The surface this binder covers on 3-dehydroquinate dehydratase centres on the exposed edge of a beta strand, with a helix on one side and a patch of loops and short helices on the other. The binder, an 84-residue miniprotein, pairs its second strand with that edge and lays its first helix against the target's helix.

Target sequence: MKFQQTVLVLNGPNLNKLGTREPDVYGNSTLAEINAELASMGEKNKVHVECFQSNHEGEIIDKIHSYSDNADLIGVIINAGALTHTSIAIKDALLIFKEVPIIEVHLSNIYKREKERHFSYISNLATAVICGLNFHGYIYALQYLIQVENGFKES

Starting binder sequence: GLKLSLKDVIKLVKIYMEEGEGNQIPMDNKEKKQPTDEDPEKAYSSDKKLYKKHPELFEKVGITKEMIENKDVVVFIKKDKKLN

The two are predicted to dock like this:
Amino acid sequence: MKFQQTVLVLNGPNLNKLGTREPDVYGNSTLAEINAELASMGEKNKVHVECFQSNHEGEIIDKIHSYSDNADLIGVIINAGALTHTSIAIKDALLIFKEVPIIEVHLSNIYKREKERHFSYISNLATAVICGLNFHGYIYALQYLIQVENGFKES
Amino acid sequence: GLKLSLKDVIKLVKIYMEEGEGNQIPMDNKEKKQPTDEDPEKAYSSDKKLYKKHPELFEKVGITKEMIENKDVVVFIKKDKKLN
Repeated sequence: MKFQQTVLVLNGPNLNKLGTREPDVYGNSTLAEINAELASMGEKNKVHVECFQSNHEGEIIDKIHSYSDNADLIGVIINAGALTHTSIAIKDALLIFKEVPIIEVHLSNIYKREKERHFSYISNLATAVICGLNFHGYIYALQYLIQVENGFKES
Repeated sequence: GLKLSLKDVIKLVKIYMEEGEGNQIPMDNKEKKQPTDEDPEKAYSSDKKLYKKHPELFEKVGITKEMIENKDVVVFIKKDKKLN
């Protein structure tokens, strides 16, 4: 029986400003509040949730690499911000997780934005893409990963 | 706030996996297209169908009729068993 499983939550550039100056945001949820709720939900399910945010592409890549040999990693949730649309480097780093499901999350519906935001380097690797649910998208992604792990492992 | 019923979230996830055919990305071969190559209108139509079938649940989890009608939400899920 495993003592704890891990989900890695990655947030890219500018997401540290979530909840402070977003005119389209319903309510005042900060990234810190979202991360605390994810950690709490994980703990109730015996899952460690590690949340990491950086404005620096290389720091995100290094964090991904730090999990390359982690046998407890059961899933990755990523909102790469603008790097979603520009970073082959993050895509390449994520390829080390071929056996680990990746859920791509966006706070708003990127398909209603500029055409440049319709393309994602991450979506081809992702098990699911969730757009437009604000912070609830992270909650659904985490619950999905927990259910997939339990459903497949319980049989 | 941020509090959602775990039971309702589990139900939502199951509905998308079992009934959301228009939300699912074909995964039959190695050279699959990106989700952005799929027309998001298929996902919107599927979301509308799912909402009509489960309106109380969708509202409870914060997915409103207005959000569906305004195309504020997109969900794509891969339909194979690579999650194991």

Every structure and outcome here comes from computer prediction, not measurement. Each candidate mutates the current lead, meaning the best binder so far, and its mutations carry forward only if it takes over.

Problem: What happens to binding if we mutate leucine 83 to tyrosine?

Solution: Predicted binding is roughly unchanged, so the starting design stays. Near the binder's C terminus, Leu83 rests against the target's Pro101, Thr127 and Val148. Tyrosine holds on to only Val148, which suggests that the other contacts count for little.

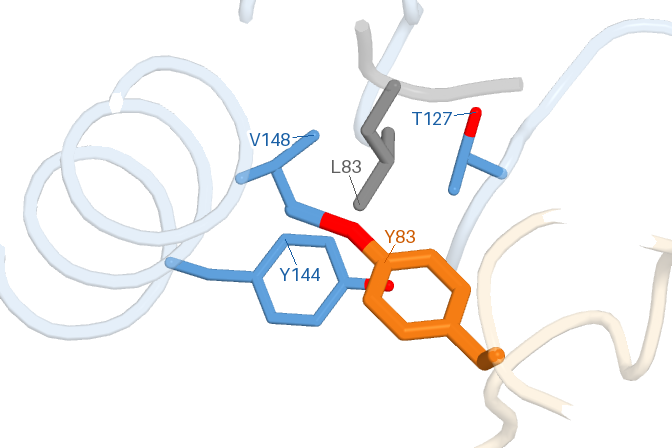
Leucine 83 to tyrosine, with the old binder laid onto the new pose, the old side chain gray, the new one orange, and target Thr127, Tyr144 and Val148 blue. Dashes in these pictures mark polar contacts in a single prediction; the discussion ignores those that don't recur across predictions.

Problem: Does isoleucine 10 to lysine weaken or strengthen the binder's grip?

Solution: It strengthens the predicted grip, making this the current lead. Both side chains reach from the first helix to the target's Gln143 and Gln147. Elsewhere, binder Val74 gains contact with target Asn109, and binder Thr36 leaves target Tyr111. Lysine may suit these polar neighbours because its carbon stem can pack while its charged tip stays in water.

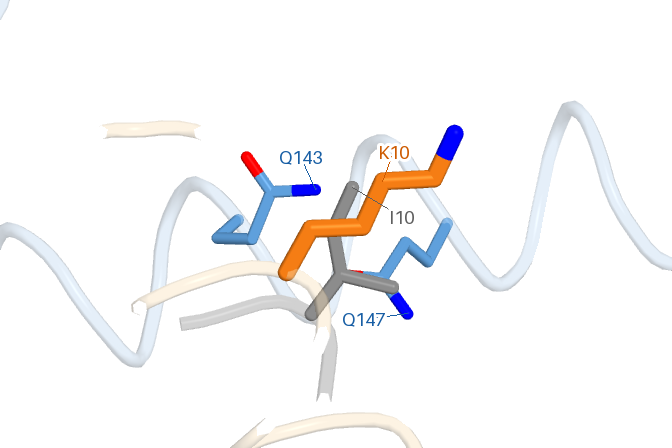
Isoleucine 10 to lysine, beside target Gln143 and Gln147.

Problem: Is methionine 27 to asparagine, together with proline 35 to asparagine, an improvement or a regression?

Solution: Neither; it is predicted to bind on par, and the current lead stays. Position 27, in the first strand, has no lasting target contact either way. In a binder loop, Pro35 only grazes the target's Ser123 and Asn124, so there is probably little to lose when asparagine lets go.

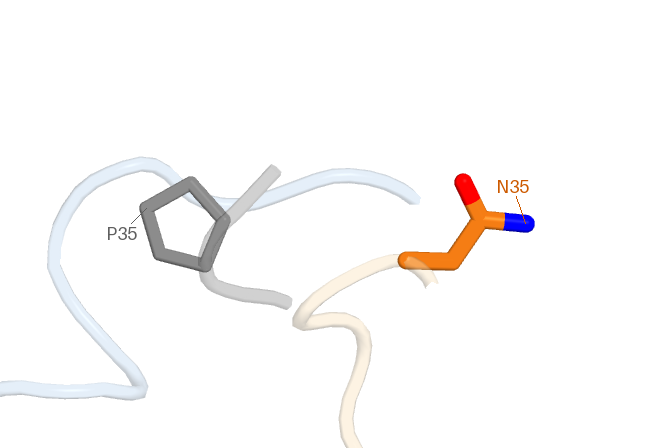
Proline 35 to asparagine, with the old binder laid onto the new pose and no target residue close enough to draw.

Problem: If built, would a candidate with tyrosine 44 to histidine and isoleucine 63 to valine beat the current lead?

Solution: Probably not; it is predicted to fall short. Tyr44, in the binder's second helix, hydrogen bonds to target Asn109, while the binder's loop residue Ile63 sits against target Leu133. Both smaller replacements merely brush those partners. Lost reach is a plausible cause, though either mutation could be responsible.

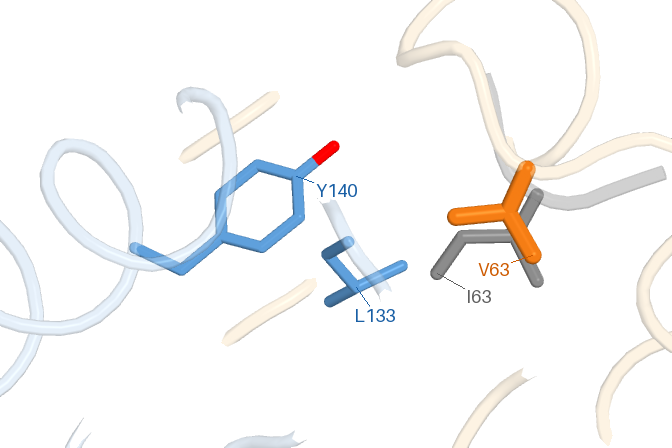
Isoleucine 63 to valine, with target Leu133 and Tyr140.

Problem: Can a candidate with leucine 4 to asparagine and lysine 82 to glycine out-bind the current lead?

Solution: No, its modelled binding is weaker. Leu4, in the binder's opening loop, nestles against the target's His136, Ile139 and Tyr140, a largely nonpolar patch that polar asparagine only skims. Binder position 82 has no steady contact before or after, so Leu4 looks like the costlier loss.

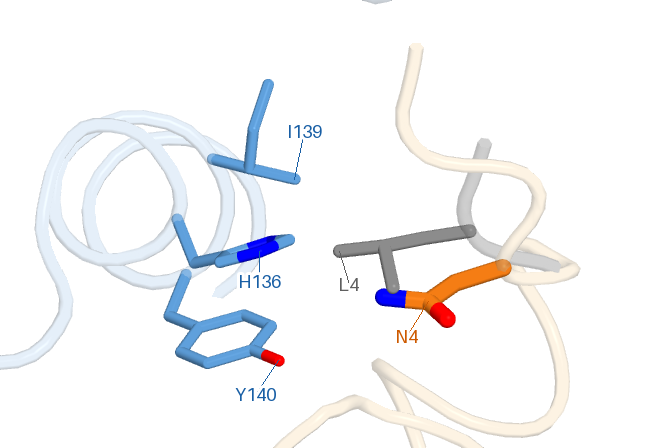
Leucine 4 to asparagine, near target His136, Ile139 and Tyr140.

Problem: What happens if we go with glycine 1 to valine and valine 74 to histidine?

Solution: Predicted binding gets much weaker. The binder's first residue stays clear of the target either way. On the pairing strand, His74 keeps the backbone hydrogen bond to target Cys131 but loses valine's packing against target Asn109, Tyr111 and Cys131. Binder Pro40 and Phe76 also come off that tyrosine. Despite new contacts nearby, the larger, more polar ring seems a poor fit.

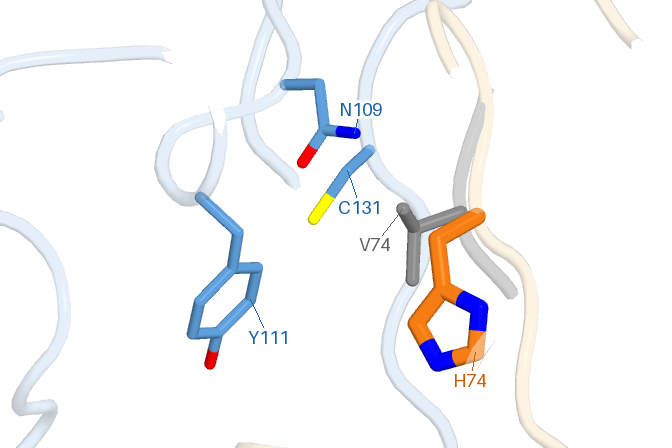
Valine 74 to histidine, with target Asn109, Tyr111 and Cys131.

Problem: Do asparagine 29 to threonine and glutamate 38 to glutamine loosen or tighten the grip?

Solution: Neither; the computed grip is essentially unchanged, and neither mutation is kept. Binder loop position 29 remains at the fringe of target Asn124. In the second helix, Gln38 settles against target Tyr111 and hydrogen bonds to target Ser123. Losses may offset this, as binder Gln34 and Val74 slip off the target's Phe119 and Asn109, respectively.

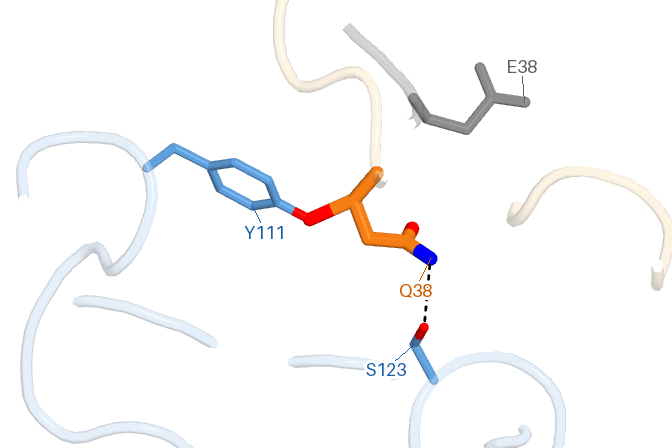
Glutamate 38 to glutamine, beside target Tyr111 and Ser123.

Problem: In terms of binding, is lysine 33 to tyrosine plus lysine 78 to phenylalanine an improvement or a regression?

Solution: A predicted improvement, and both mutations join the current lead. On the pairing strand, Phe78 gives up lysine's hydrogen bonds to the backbone of target Asn124 and Ala126 but stays paired with target Thr127. Its ring spreads across the target's Ser123 and Ala126 through Val129. Binder loop position 33, previously out of contact, now just brushes target Asn124. Burying the phenylalanine is the likelier benefit, although it is not tested alone.

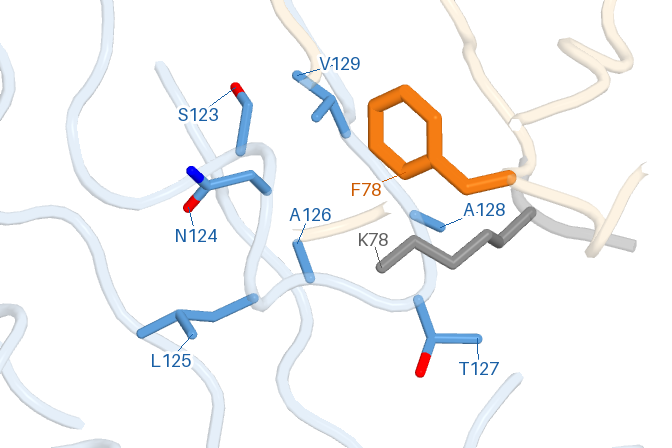
Lysine 78 to phenylalanine, with the target stretch from Ser123 to Val129.

Problem: Would a candidate carrying proline 40 to lysine beat the current lead?

Solution: Probably not; they are predicted to be even, so proline stays. Both residues lean from the binder's second helix onto target Tyr111, and lysine's carbon chain may simply stand in for the proline ring.

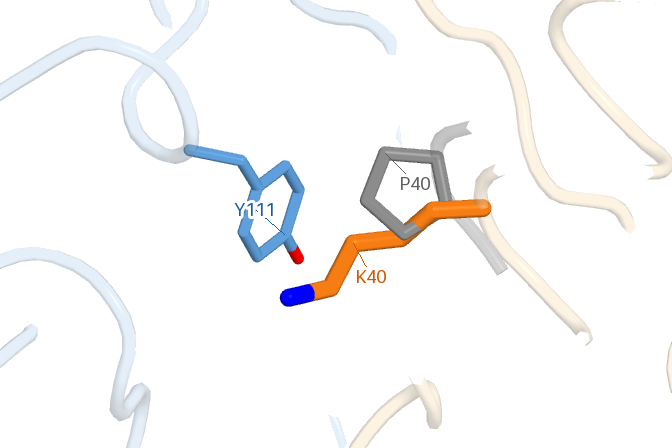
Proline 40 to lysine, next to target Tyr111.

Problem: With leucine 4 to alanine and glutamine 34 to methionine, can the binder outdo the current lead?

Solution: No, it falls far short in the prediction. Ala4 loses leucine's hold on target His136 and Ile139. In another binder loop, Gln34 lies against target Phe119 and hydrogen bonds to the backbone of target Ser120. Methionine moves to target Tyr111 instead, possibly displacing binder Pro40 and Phe76, which lose that contact. Either mutation, or both, could explain the drop.

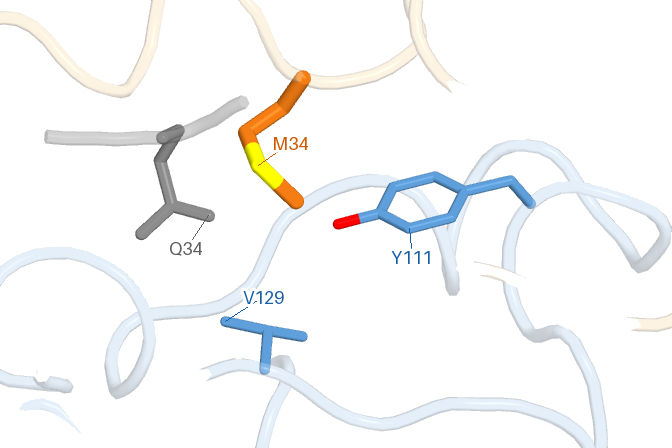
Glutamine 34 to methionine, with target Tyr111 and Val129 and the old binder laid onto the new pose.

Problem: What does valine 75 to phenylalanine do to binding?

Solution: Binding is predicted to weaken. Val75, on the pairing strand, hardly reaches target Val129, whereas phenylalanine presses against target Ile130, Leu133 and Tyr140. The added contacts do not explain the decline, though the ring may crowd the site.

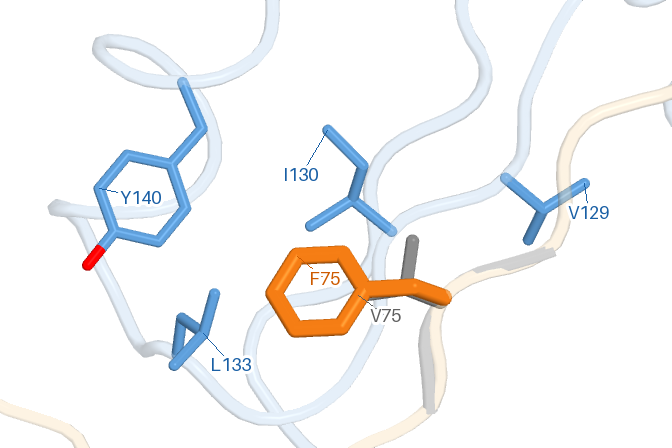
Valine 75 to phenylalanine, among target Val129, Ile130, Leu133 and Tyr140.

Problem: Do leucine 6 to glutamine and methionine 27 to arginine weaken or strengthen the grip?

Solution: They strengthen the modelled grip, and this candidate becomes the current lead. In the first helix, Gln6 trades leucine's packing against target Met41 for light contact with the target's polar Lys44, Asn45 and Gln143. Where methionine had no stable contact, binder Arg27 hydrogen bonds to the backbone of target Ser123 and Ala126. Arginine's long reach and hydrogen bond donors plausibly suit those carbonyls, but the credit belongs to the pair.

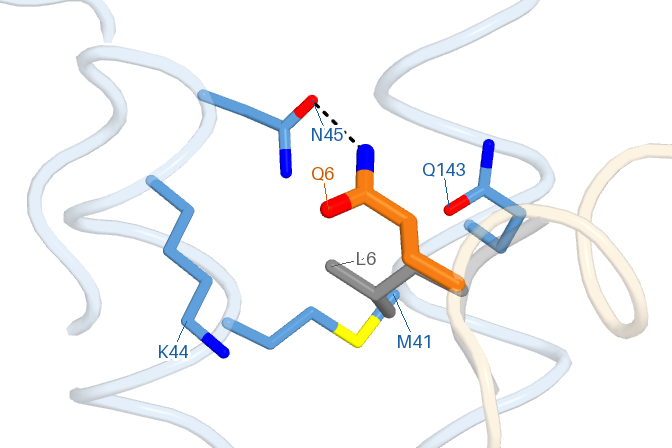
Leucine 6 to glutamine, with target Met41, Lys44, Asn45 and Gln143.

Problem: Is valine 13 to leucine a step forward or back?

Solution: Neither; predicted binding is on par, so valine stays. From the first helix, Val13 meets the target's Gln143, Tyr144 and Gln147. Leucine keeps all but Gln147, while binder Met17 loses target Tyr144. The extra bulk appears tolerated but unrewarded.

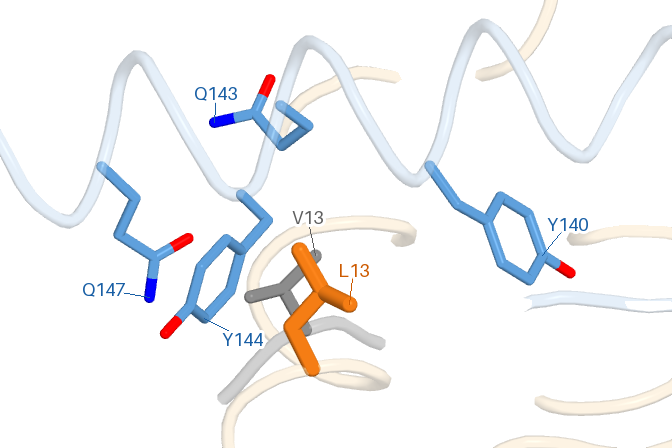
Valine 13 to leucine, with target Tyr140, Gln143, Tyr144 and Gln147.

Problem: If we mutated aspartate 72 to proline, would the result beat the current lead?

Solution: Probably not; it is expected to bind far more weakly. Asp72, in the loop just before the pairing strand, forms a salt bridge with target Lys112. Proline has no charge and only skims target Asn109. The missing bridge is the likely cause, and proline's constrained backbone may add to the cost.

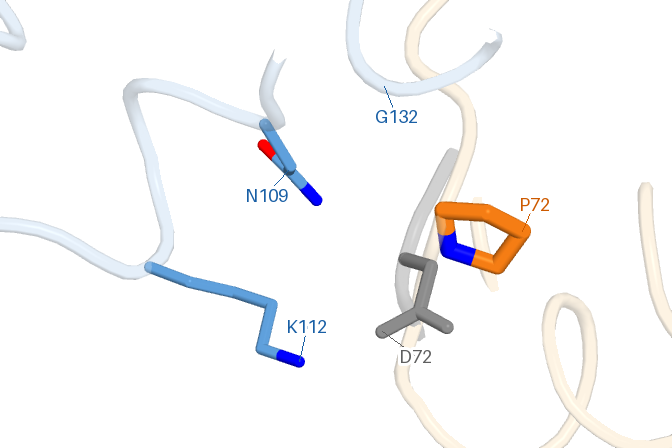
Aspartate 72 to proline, near target Asn109, Lys112 and Gly132.

Problem: Can the valine 73 to glutamate candidate out-bind the current lead?

Solution: No, it is predicted to fall short. In the same binder loop, Val73 rests on target Leu133. Glutamate keeps that contact and adds target Gly132, but holding a charge against a greasy side chain probably costs it favorable interactions with water.

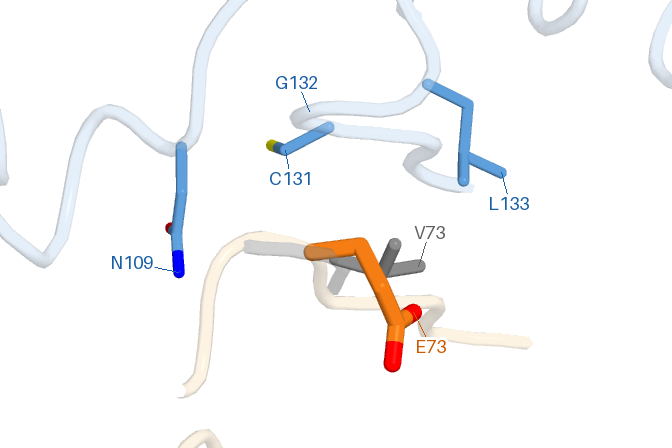
Valine 73 to glutamate, with target Asn109, Cys131, Gly132 and Leu133.

Problem: What happens to binding with arginine 27 to lysine and glutamine 34 to aspartate?

Solution: Computed binding gets weaker. Lys27 loses arginine's hydrogen bonds to the target backbone, Asp34 scarcely reaches target Phe119, and binder Ile63 comes off target Tyr140. Positive charge alone seems unable to reproduce arginine's contacts, though the effects of these mutations cannot be separated.

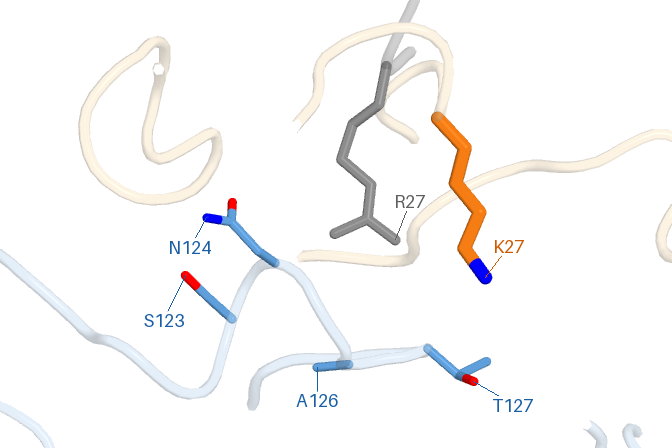
Arginine 27 to lysine, beside target Ser123, Asn124, Ala126 and Thr127.

The best design overall carries leucine 6 to glutamine, isoleucine 10 to lysine, methionine 27 to arginine, lysine 33 to tyrosine and lysine 78 to phenylalanine. It is predicted to bind far better than the start, with a confidently modelled interface.

Final binder sequence: GLKLSQKDVKKLVKIYMEEGEGNQIPRDNKEKYQPTDEDPEKAYSSDKKLYKKHPELFEKVGITKEMIENKDVVVFIFKDKKLN

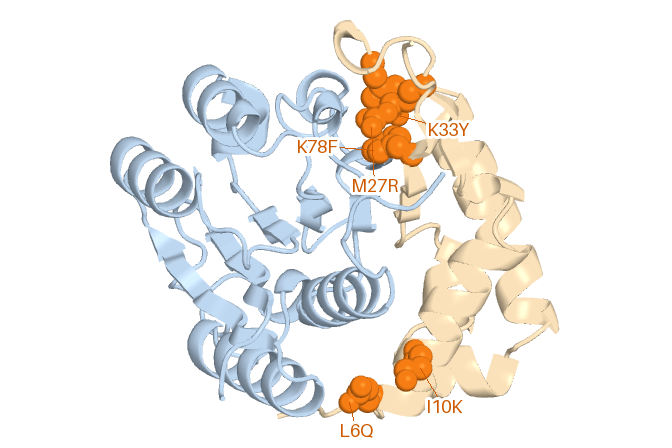
The whole final complex, with the target pale blue, the binder pale orange, and side chains that differ from the start as orange spheres.

For this target, the predictions favor a binder strand whose positions 74, 76 and 78 pair with the backbone of target Cys131, Val129 and Thr127. Its side chains are nonpolar: compact Val74 and aromatic Phe76 against target Tyr111, and Phe78 across the target's Ala126 to Val129. Leading into that strand, single mutations support an acidic Asp72 facing target Lys112 and a nonpolar Val73 on target Leu133.

Along the target's helix, the favored design packs its hydrophobic Leu4, Val9, Leu12 and Val13 around target Tyr140 and Tyr144, and does better with lysine than isoleucine at binder position 10. With less certainty, since the mutations come in pairs, the predictions also favor the binder's Arg27 for backbone hydrogen bonds, Tyr44 and Ile63 for reach, and polar Gln6 and Gln34.

On the binder, they argue against proline at 72, a negative charge at 73 and a bulky ring at 75, and probably against histidine at 74 or a small or polar residue at 4. Extra contacts alone do not ensure better predicted binding; size and polarity appear to need to match each patch of the target.